# Mutating a Minibinder Against a DUF371 Protein

The target was a DUF371 domain-containing protein from unclassified Halobacteriales.

Target sequence: MTHTETIQAHGHENVSAEHASTFEVTSDDFLTPAGDCILAIGADRAPADFAGAFVAACRDADATIMVTLDTDEHTDRIEARGDPDLSFESDRSLVGRTSDYADERTVAVEADKAARDLNSDLVAALADGAPLTVTLTVG

Starting 69-residue binder: GLSKKEKRKLIKALIKEGVKAGMTKEQFKIFVLITLLLSSKEDKQIVDELLSDYERERQYYYIELEKNQ

Computed backbone of the complex, before any changes:
């Protein structure tokens, strides 16, 4: 069975996507240059808002989590894994990681891309403030 | 020896202390490596990952400080 969660957010002029091991989407309304993992701000939903069935499906190390990042003209996809320790407790930030680190913000681990690995045209659009749709699919 | 999970827990516990002490993320990295006696390549990668968490906490700390002053 496949479960899906969707978040709407938007880029910011300080998006660089240079971080080597993570990517992040946040409900914060700011981004400084130091936030090199952050792809988008103003997110309308956070991990704490996700449905229990989605969360339960992600709490499995054998689960495949697909993260799809869509702007109007560009798409990138990140394949990752679930983990029993994913809590989905953050009401502010969603983080994917290439490592196996699961904290309260982490929604996916063992990701095949970090921020720096994303499509450069997508990152440029986010740096222009483009709207972003984040779709997470498990199952 | 400590597992990766235990190391991450210890590093995370030090983040707010480092931020309040005014450490740059480079100072925090050295502080953690010395305090927890971490030296392997794997250990350094664990610390490097949590430096982004450190910087996020640092940003939130200064933003909240600015709002209250």
């Amino acid at each position: 069975m496949t479960h899906t969660e969707t978040i709407q957010a938007h880029g910011h002029e300080n998006v660089s996507a240079e971080h080597a091991s993570t990517f992040e989407v946040t409900s914060d309304d700011f981004l400084t240059p130091a936030g090199d993992c952050i792809l988008a701000i103003g997110a309308d939903r956070a991990p704490a808002d996700f449905a229990g069935a989605f969360v339960a499906a992600c709490r499995d190390a054998d689960a495949t989590i697909m993260v799809t990042l869509d702007t109007d003209e560009h798409t990138d996809r990140i394949e990752a894994r679930g983990d029993p320790d994913l809590s989905f407790e953050s009401d502010r930030s969603l983080v994917g990681r290439t490592s196996d680190y699961a904290d309260e913000r982490t929604v996916a681990v063992e990701a095949d891309k970090a921020a720096r690995d994303l499509n450069s045209d997508l990152v440029a659009a986010l740096a222009d403030g483009a709207p972003l749709t984040v779709t997470l699919t498990v199952g | 020896g400590l597992s990766k999970k235990e190391k991450r827990k210890l590093i995370k516990a030090l983040i707010k202390e480092g931020v309040k002490a005014g450490m740059t993320k480079e100072q925090f990295k050295i502080f953690v490596l010395i305090t927890l006696l971490l030296s392997s390549k794997e250990d350094k990668q664990i610390v490097d990952e949590l430096l982004s968490d450190y910087e996020r906490e640092r940003q939130y700390y200064y933003i909240e400080l600015e709002k209250n002053q």

Every structure and binding effect described here was predicted by computation, not measured.

## Round 1

The binder's third helix received three mutations: aspartate 48 to glutamate, arginine 56 to serine and glutamine 59 to serine. Asp48 had no lasting contact, Arg56 formed salt bridges with the target's Glu24 and Asp28, and Gln59 hydrogen-bonded to target Thr32.

The prediction was a regression from the parent sequence, here the starting binder. No reliable binding arrangement emerged to show why, and the parent was kept.

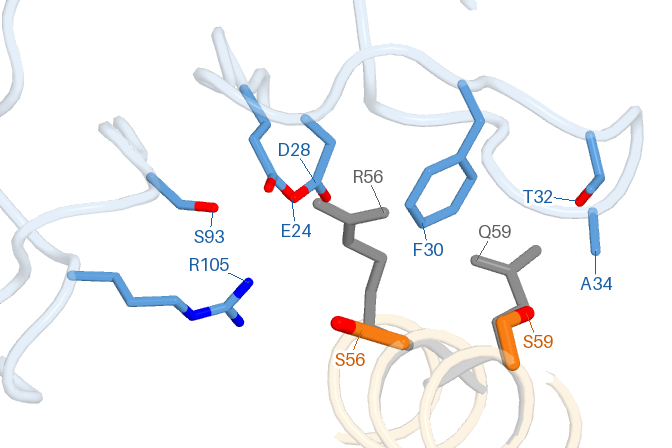
Arginine 56 to serine and glutamine 59 to serine, overlaid on the parent's pose, with old side chains gray, new ones orange, and target residues including Glu24, Asp28 and Thr32 blue. Dashes in these pictures mark polar contacts in a single prediction; the text counts only contacts that most of the models share.

## Round 2

This round changed arginine 8 to tyrosine, glutamate 55 to methionine and tyrosine 60 to valine. Arg8, in the first helix, paired with target Asp100 and lay against Tyr101. Glu55 touched target Ala34, while Tyr60 met the target's Asp28, Phe30 and Arg92.

This binder was expected to bind about as avidly as its parent, which stayed. Tyr8 retained target Tyr101, Met55 grazed Ala34 and Val60 retained Arg92, so the lost polar contacts were perhaps dispensable or offset.

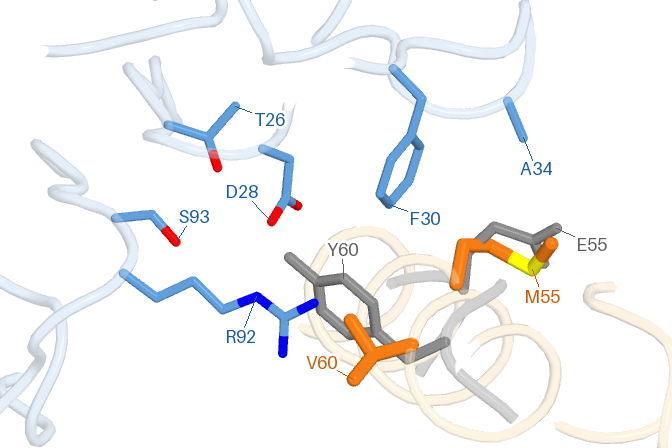
Tyrosine 60 to valine and glutamate 55 to methionine, with target Asp28, Phe30, Ala34 and Arg92.

## Round 3

Next came arginine 56 to serine, tyrosine 62 to glutamate and isoleucine 63 to tyrosine. Despite its salt bridges, Arg56 sat near the target's like-charged Arg105. Tyr62 had no steady partner, and Ile63 rested on target Phe30.

Modelling suggested far better binding, and this became the parent. Ser56 hydrogen-bonded to target Glu24, Tyr63 stayed on Phe30 and Glu62 remained free. In the second helix, the binder's Lys25 gained a salt bridge to target Asp36. Relieving charge repulsion may have helped, although Ser56 had not sufficed in round 1.

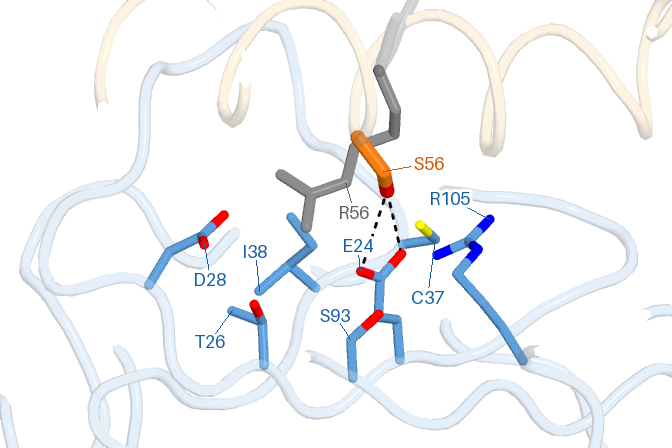
Arginine 56 to serine, with target Glu24, Asp28 and Arg105.

## Round 4

The mutations were aspartate 48 to tyrosine, glutamate 49 to methionine and tyrosine 60 to phenylalanine. Asp48's backbone bonded to target His19, Glu49 engaged the target's Arg97, Ser99 and Tyr101, and Tyr60 leaned on target Arg92.

The computed result was a large step back, without a dependable pose, so the parent stood. Removing acidic groups near target Arg97 was one possible cause.

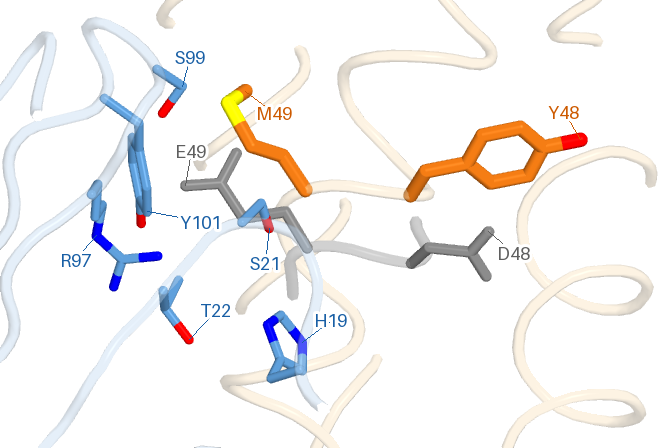
Glutamate 49 to methionine and aspartate 48 to tyrosine, with target His19, Arg97 and Ser99.

## Round 5

Here the changes were arginine 8 to leucine, leucine 50 to lysine and aspartate 53 to glutamate. Arg8 and Leu50 both touched target Tyr101, and Asp53 formed salt bridges with target Arg97 and Arg105.

The variant was predicted to bind much less avidly and was dropped. Its placement was uncertain, but burying lysine against an aromatic ring, or lengthening a well-placed acid, could have been costly.

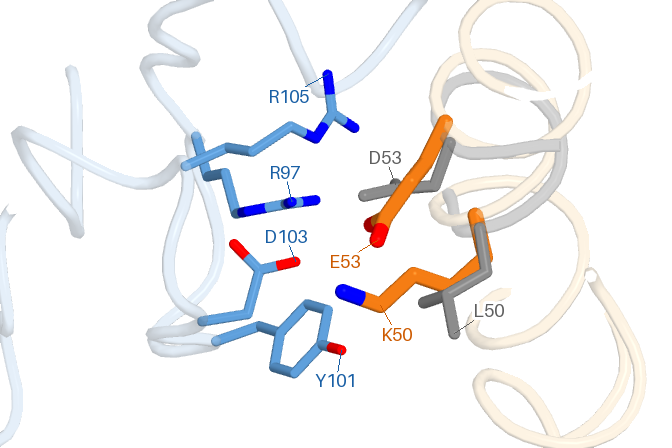
Aspartate 53 to glutamate and leucine 50 to lysine, overlaid on the parent's pose, with target Arg97, Tyr101 and Arg105.

## Round 6

This variant combined glutamate 55 to aspartate, serine 56 to arginine and tyrosine 60 to glutamate. The original residues contacted the target's Ala34, Glu24 and Arg92, respectively.

Scoring pointed to far poorer binding, leaving the parent in place. Arg56 regained its salt bridges and Glu60 paired with target Arg92. However, Arg56 also approached the target's Arg92 and Arg105, and Asp55 neared its Asp36. Repulsion plausibly outweighed the new pairings.

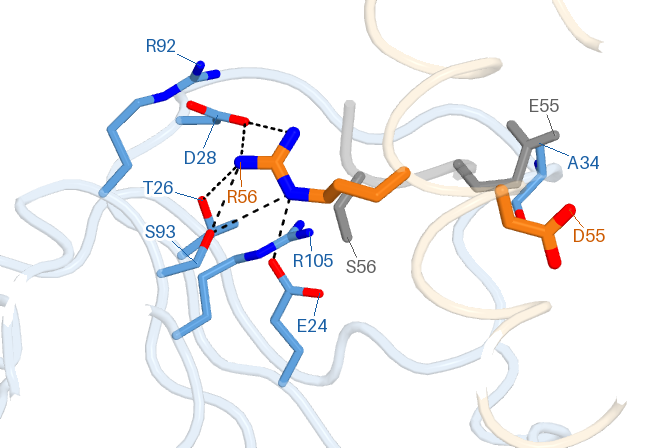
Serine 56 to arginine and glutamate 55 to aspartate, with target Glu24, Asp28, Ala34, Arg92 and Arg105.

## Round 7

Glutamate 55 to methionine and serine 56 to arginine were joined by glutamine 59 to histidine. Glu55 lay on target Ala34, Ser56 bonded to target Glu24, and Gln59 met the target's Phe30 and Thr32 backbone.

The forecast was a steep decline, and nothing was retained. The model found no convincing pose, though a second setback with Arg56 cast suspicion on that residue.

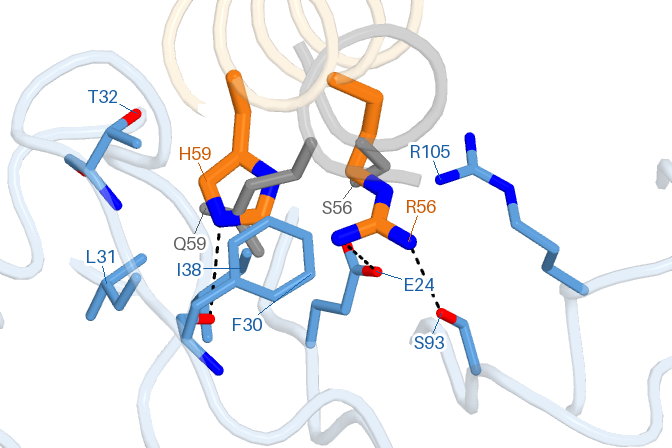
Glutamine 59 to histidine and serine 56 to arginine, with target Glu24, Phe30 and Thr32.

## Round 8

The round tested arginine 8 to valine, lysine 12 to glutamate and glutamate 49 to tyrosine. Their salt bridges ran to the target: Arg8 to Asp100, Lys12 to Asp103 and Glu104, and Glu49 to Arg97.

This binder was expected to hold far less tightly and was discarded. It could not be placed with confidence, but reversing Lys12's charge beside an acidic loop was a likely liability.

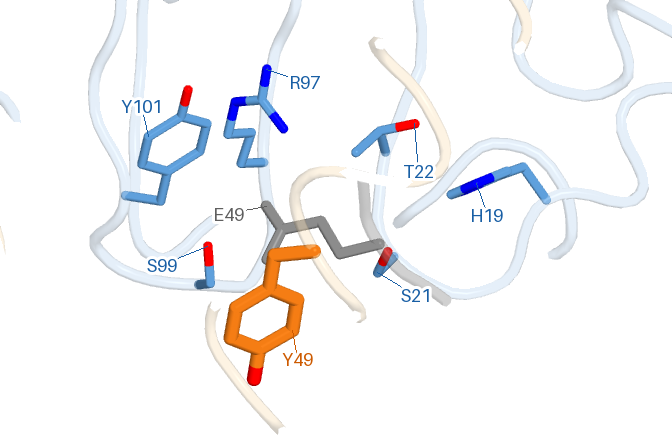
Glutamate 49 to tyrosine, with target Arg97, Ser99 and Tyr101.

## Round 9

The next set was lysine 12 to tyrosine, glutamate 49 to alanine and tyrosine 60 to phenylalanine. Lys12 and Glu49 supplied the salt bridges just described, and Tyr60 touched target Arg92.

Calculation suggested much weaker binding, so the parent remained. The binder shifted: Tyr12 met target Asp100 and Tyr101, Phe60 reached target Arg105, Ala49 lost contact, and Lys25 left target Asp36. The new packing apparently could not replace the charge pairs.

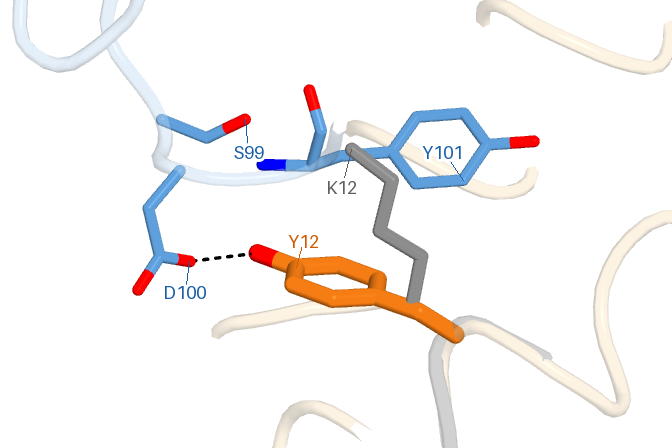
Lysine 12 to tyrosine, with the parent overlaid on the new pose, beside target Ser99, Asp100 and Tyr101.

## Round 10

The third helix took serine 52 to glycine, glutamate 55 to methionine and glutamine 59 to serine. Ser52 contacted the target's His19, Thr22 and Cys37, Glu55 its Ala34, and Gln59 its Phe30 and Thr32.

The prediction was a large improvement, and all three mutations entered the parent. Gly52's backbone bonded to target His19, Met55 covered Ala34, and Ser59 bonded to both the backbone and side chain of Thr32. Glu49 traded its salt bridge with target Arg97 for a backbone hydrogen bond. Smaller side chains may have let the helix settle closer, though no mutation was tested alone.

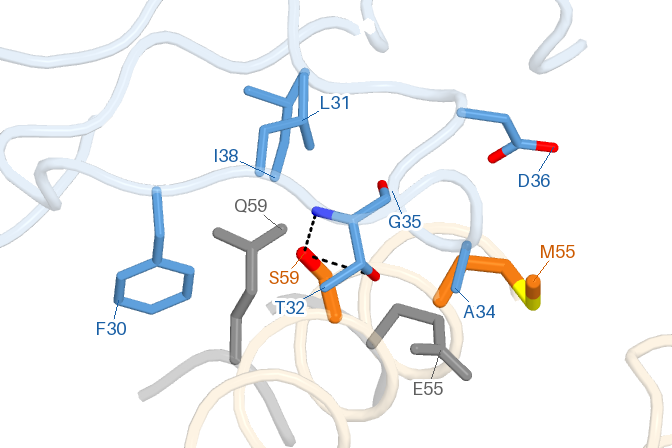
Glutamine 59 to serine and glutamate 55 to methionine, with target Thr32, Ala34 and Asp36.

## Round 11

The mutations were serine 56 to aspartate, serine 59 to leucine and tyrosine 63 to leucine. The serines bonded to target Glu24 and Thr32, and Tyr63 lay against target Phe30.

This variant was modelled as binding far less avidly, with no trustworthy pose, and was set aside. Aspartate would probably repel target Glu24, and leucine could not reproduce Ser59's hydroxyl bonding.

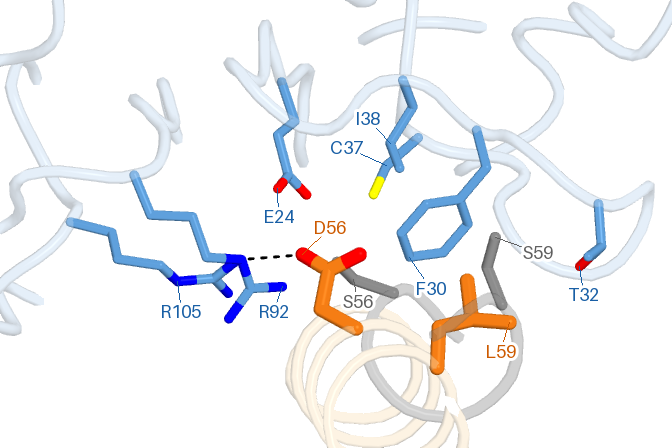
Serine 56 to aspartate and serine 59 to leucine, with target Glu24 and Thr32.

## Round 12

This round introduced lysine 12 to tyrosine, serine 59 to tyrosine and tyrosine 60 to methionine. Lys12 paired with target Asp103 and Glu104, Ser59 bonded to target Thr32, and Tyr60 now rested on target Phe30.

Scoring indicated far poorer binding, and the parent was unchanged. Tyr12 again met target Asp100 and Tyr101, Tyr59 spread over Ala34, Gly35 and Ile38, and Met60 reached Arg92 and Arg105. The added bulk may have driven the accompanying shift, which broke the salt bridges of the binder's Lys4 and Lys25.

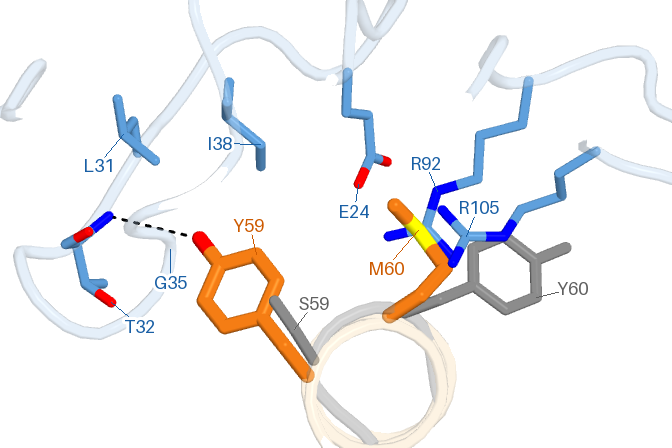
Serine 59 to tyrosine and tyrosine 60 to methionine, with the parent overlaid on the new pose, near target Thr32, Ile38 and Arg92.

## Round 13

The changes were leucine 50 to methionine, methionine 55 to isoleucine and tyrosine 63 to phenylalanine, at residues touching the target's Tyr101, Ala34 and Phe30, respectively.

The computed outcome was a sharp regression, so none was kept. Met50 and Phe63 held the same partners, while Ile55 moved to target His19, Asp36 and Cys37. The binder's Glu49 lost its backbone bond to target Arg97. Branched isoleucine may have fitted poorly, but the contacts hardly explained so large a loss.

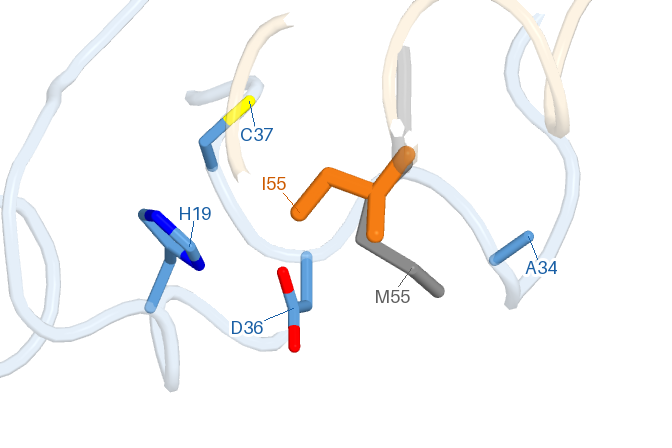
Methionine 55 to isoleucine, with target His19, Ala34, Asp36 and Cys37.

## Round 14

This variant carried leucine 37 to glycine, glutamate 49 to aspartate and arginine 58 to lysine. Leu37, in a binder loop, had no regular target contact. Glu49 touched the target's Arg97 and Ser99 but sat near its Asp100, and Arg58 lay on target Ala34.

It was expected to bind more avidly and became the parent. Asp49 kept target Ser99 while avoiding Asp100, Lys58 kept Ala34, and Gly37 stayed clear. The binder's Lys12 also gained packing on target Tyr101. The shorter acid may have eased repulsion.

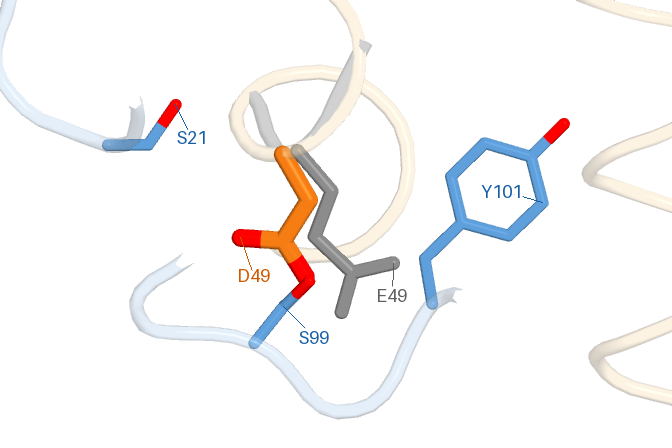
Glutamate 49 to aspartate, with target Ser21, Ser99 and Tyr101.

## Round 15

Next were leucine 51 to isoleucine, lysine 58 to tyrosine and serine 59 to threonine. Leu51 brushed target His19, Lys58 touched target Ala34, and Ser59 bonded to target Thr32.

Modelling suggested much poorer binding, and the parent stayed. These contacts survived and Thr59 added target Gly35, though Lys12 slipped off target Tyr101. Crowding was possible, but no clear cause appeared.

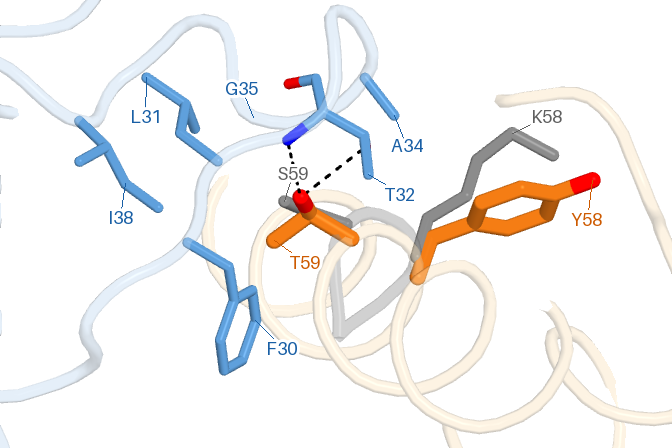
Serine 59 to threonine and lysine 58 to tyrosine, with target Thr32, Ala34 and Gly35.

## Round 16

The round combined arginine 8 to asparagine, aspartate 49 to glycine and tyrosine 63 to phenylalanine. Arg8 engaged target Asp100 and Tyr101, Asp49 target Ser99, and Tyr63 target Phe30.

The prediction was a regression, so the parent was retained. Asn8 met target Tyr101 and Asp103, Gly49 made only glancing contacts, and Phe63 kept Phe30. The binder's Lys4 and Lys12 lost their pairings with target Asp100 and Asp103, suggesting a looser grip on that loop.

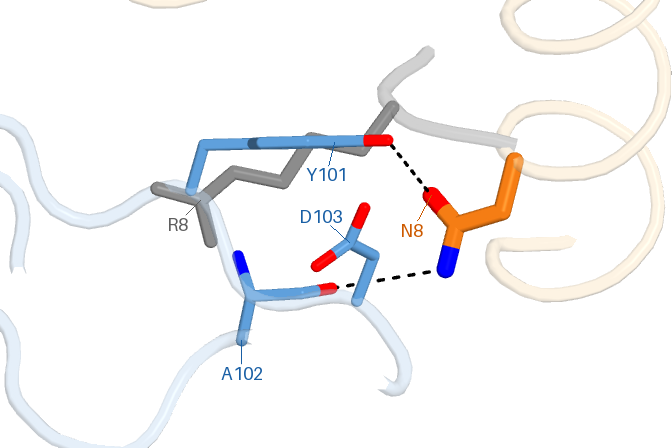
Arginine 8 to asparagine, with the parent overlaid on the new pose, beside target Tyr101, Ala102 and Asp103.

## Round 17

The mutations were leucine 50 to alanine, tyrosine 60 to tryptophan and tyrosine 63 to arginine. Leu50 lay against target Tyr101, and both tyrosines against target Phe30.

This binder was predicted to bind far less avidly and was dropped. Trp60 and Arg63 kept target Phe30 and added Arg92 and Asp29, respectively. Ala50 and Lys12 both lost target Tyr101, and uncovering that ring perhaps outweighed the gains.

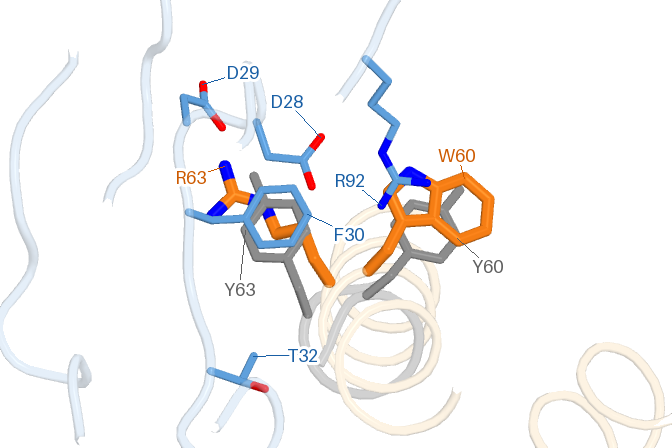
Tyrosine 63 to arginine and tyrosine 60 to tryptophan, with target Asp29, Phe30 and Arg92.

## Round 18

This set comprised arginine 8 to lysine, lysine 25 to histidine and tyrosine 60 to valine. Arg8 held target Asp100 and Tyr101, Lys25 paired with target Asp36, and Tyr60 touched target Phe30.

Scoring suggested far poorer binding, and the parent stood. Lys8 turned to the backbone of target Ala102, His25 disengaged, and Val60 kept Phe30. Since Val60 had appeared in round 2's neutral variant, the lost salt bridges seemed the likelier cause.

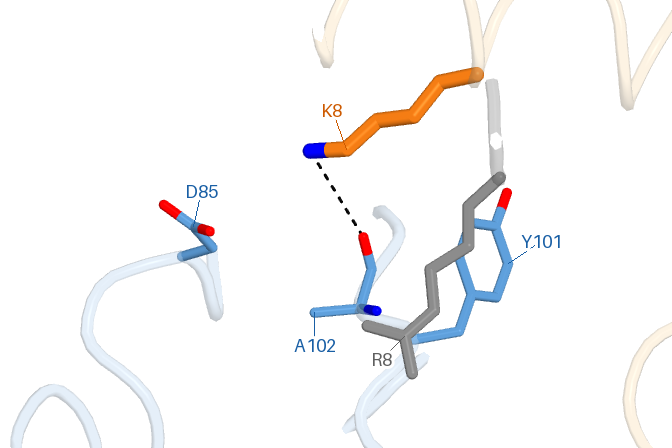
Arginine 8 to lysine, with the parent overlaid on the new pose, near target Asp85, Tyr101 and Ala102.

## The resulting design

The best design came from round 14 and carried the mutations of rounds 3, 10 and 14. It had a confidently modelled interface and was predicted to bind far better than the starting binder.

Final sequence: GLSKKEKRKLIKALIKEGVKAGMTKEQFKIFVLITLGLSSKEDKQIVDDLLGDYMSEKSYYEYELEKNQ

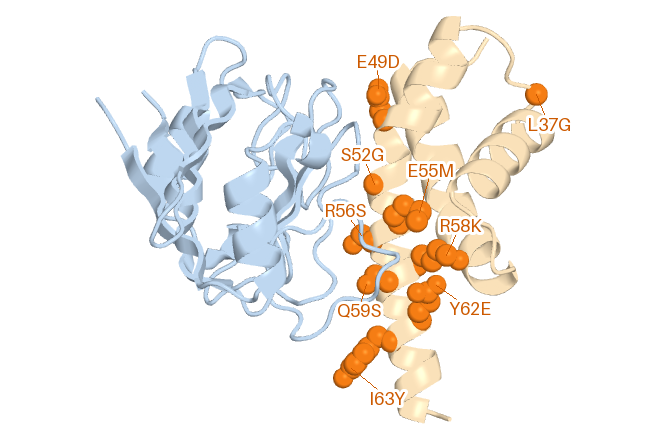
The final complex, with the target pale blue, the binder pale orange and the mutated side chains as orange spheres.

## What the target asks of a binder

The predictions favored positive side chains at binder positions 4, 8 and 12, facing the target's Asp100, Asp103 and Glu104, and lysine at 25, facing its Asp36. Asp53 paired with target Arg97 and Arg105, while a short acid suited position 49. For packing, they favored Leu50 on target Tyr101, Met55 and Lys58 on target Ala34, and tyrosines at 60 and 63 on target Phe30. Along the third helix, they preferred small residues: Gly52 by target His19, Ser56 by Glu24 and Ser59 by Thr32.

Because mutations always came in groups, these preferences remain inferences. The predictions argued against either charge at 56, bulk at 59, removing the charge at 12, and replacing Leu50. Extra contacts did not appear to pay when they brought like charges together or displaced existing pairings.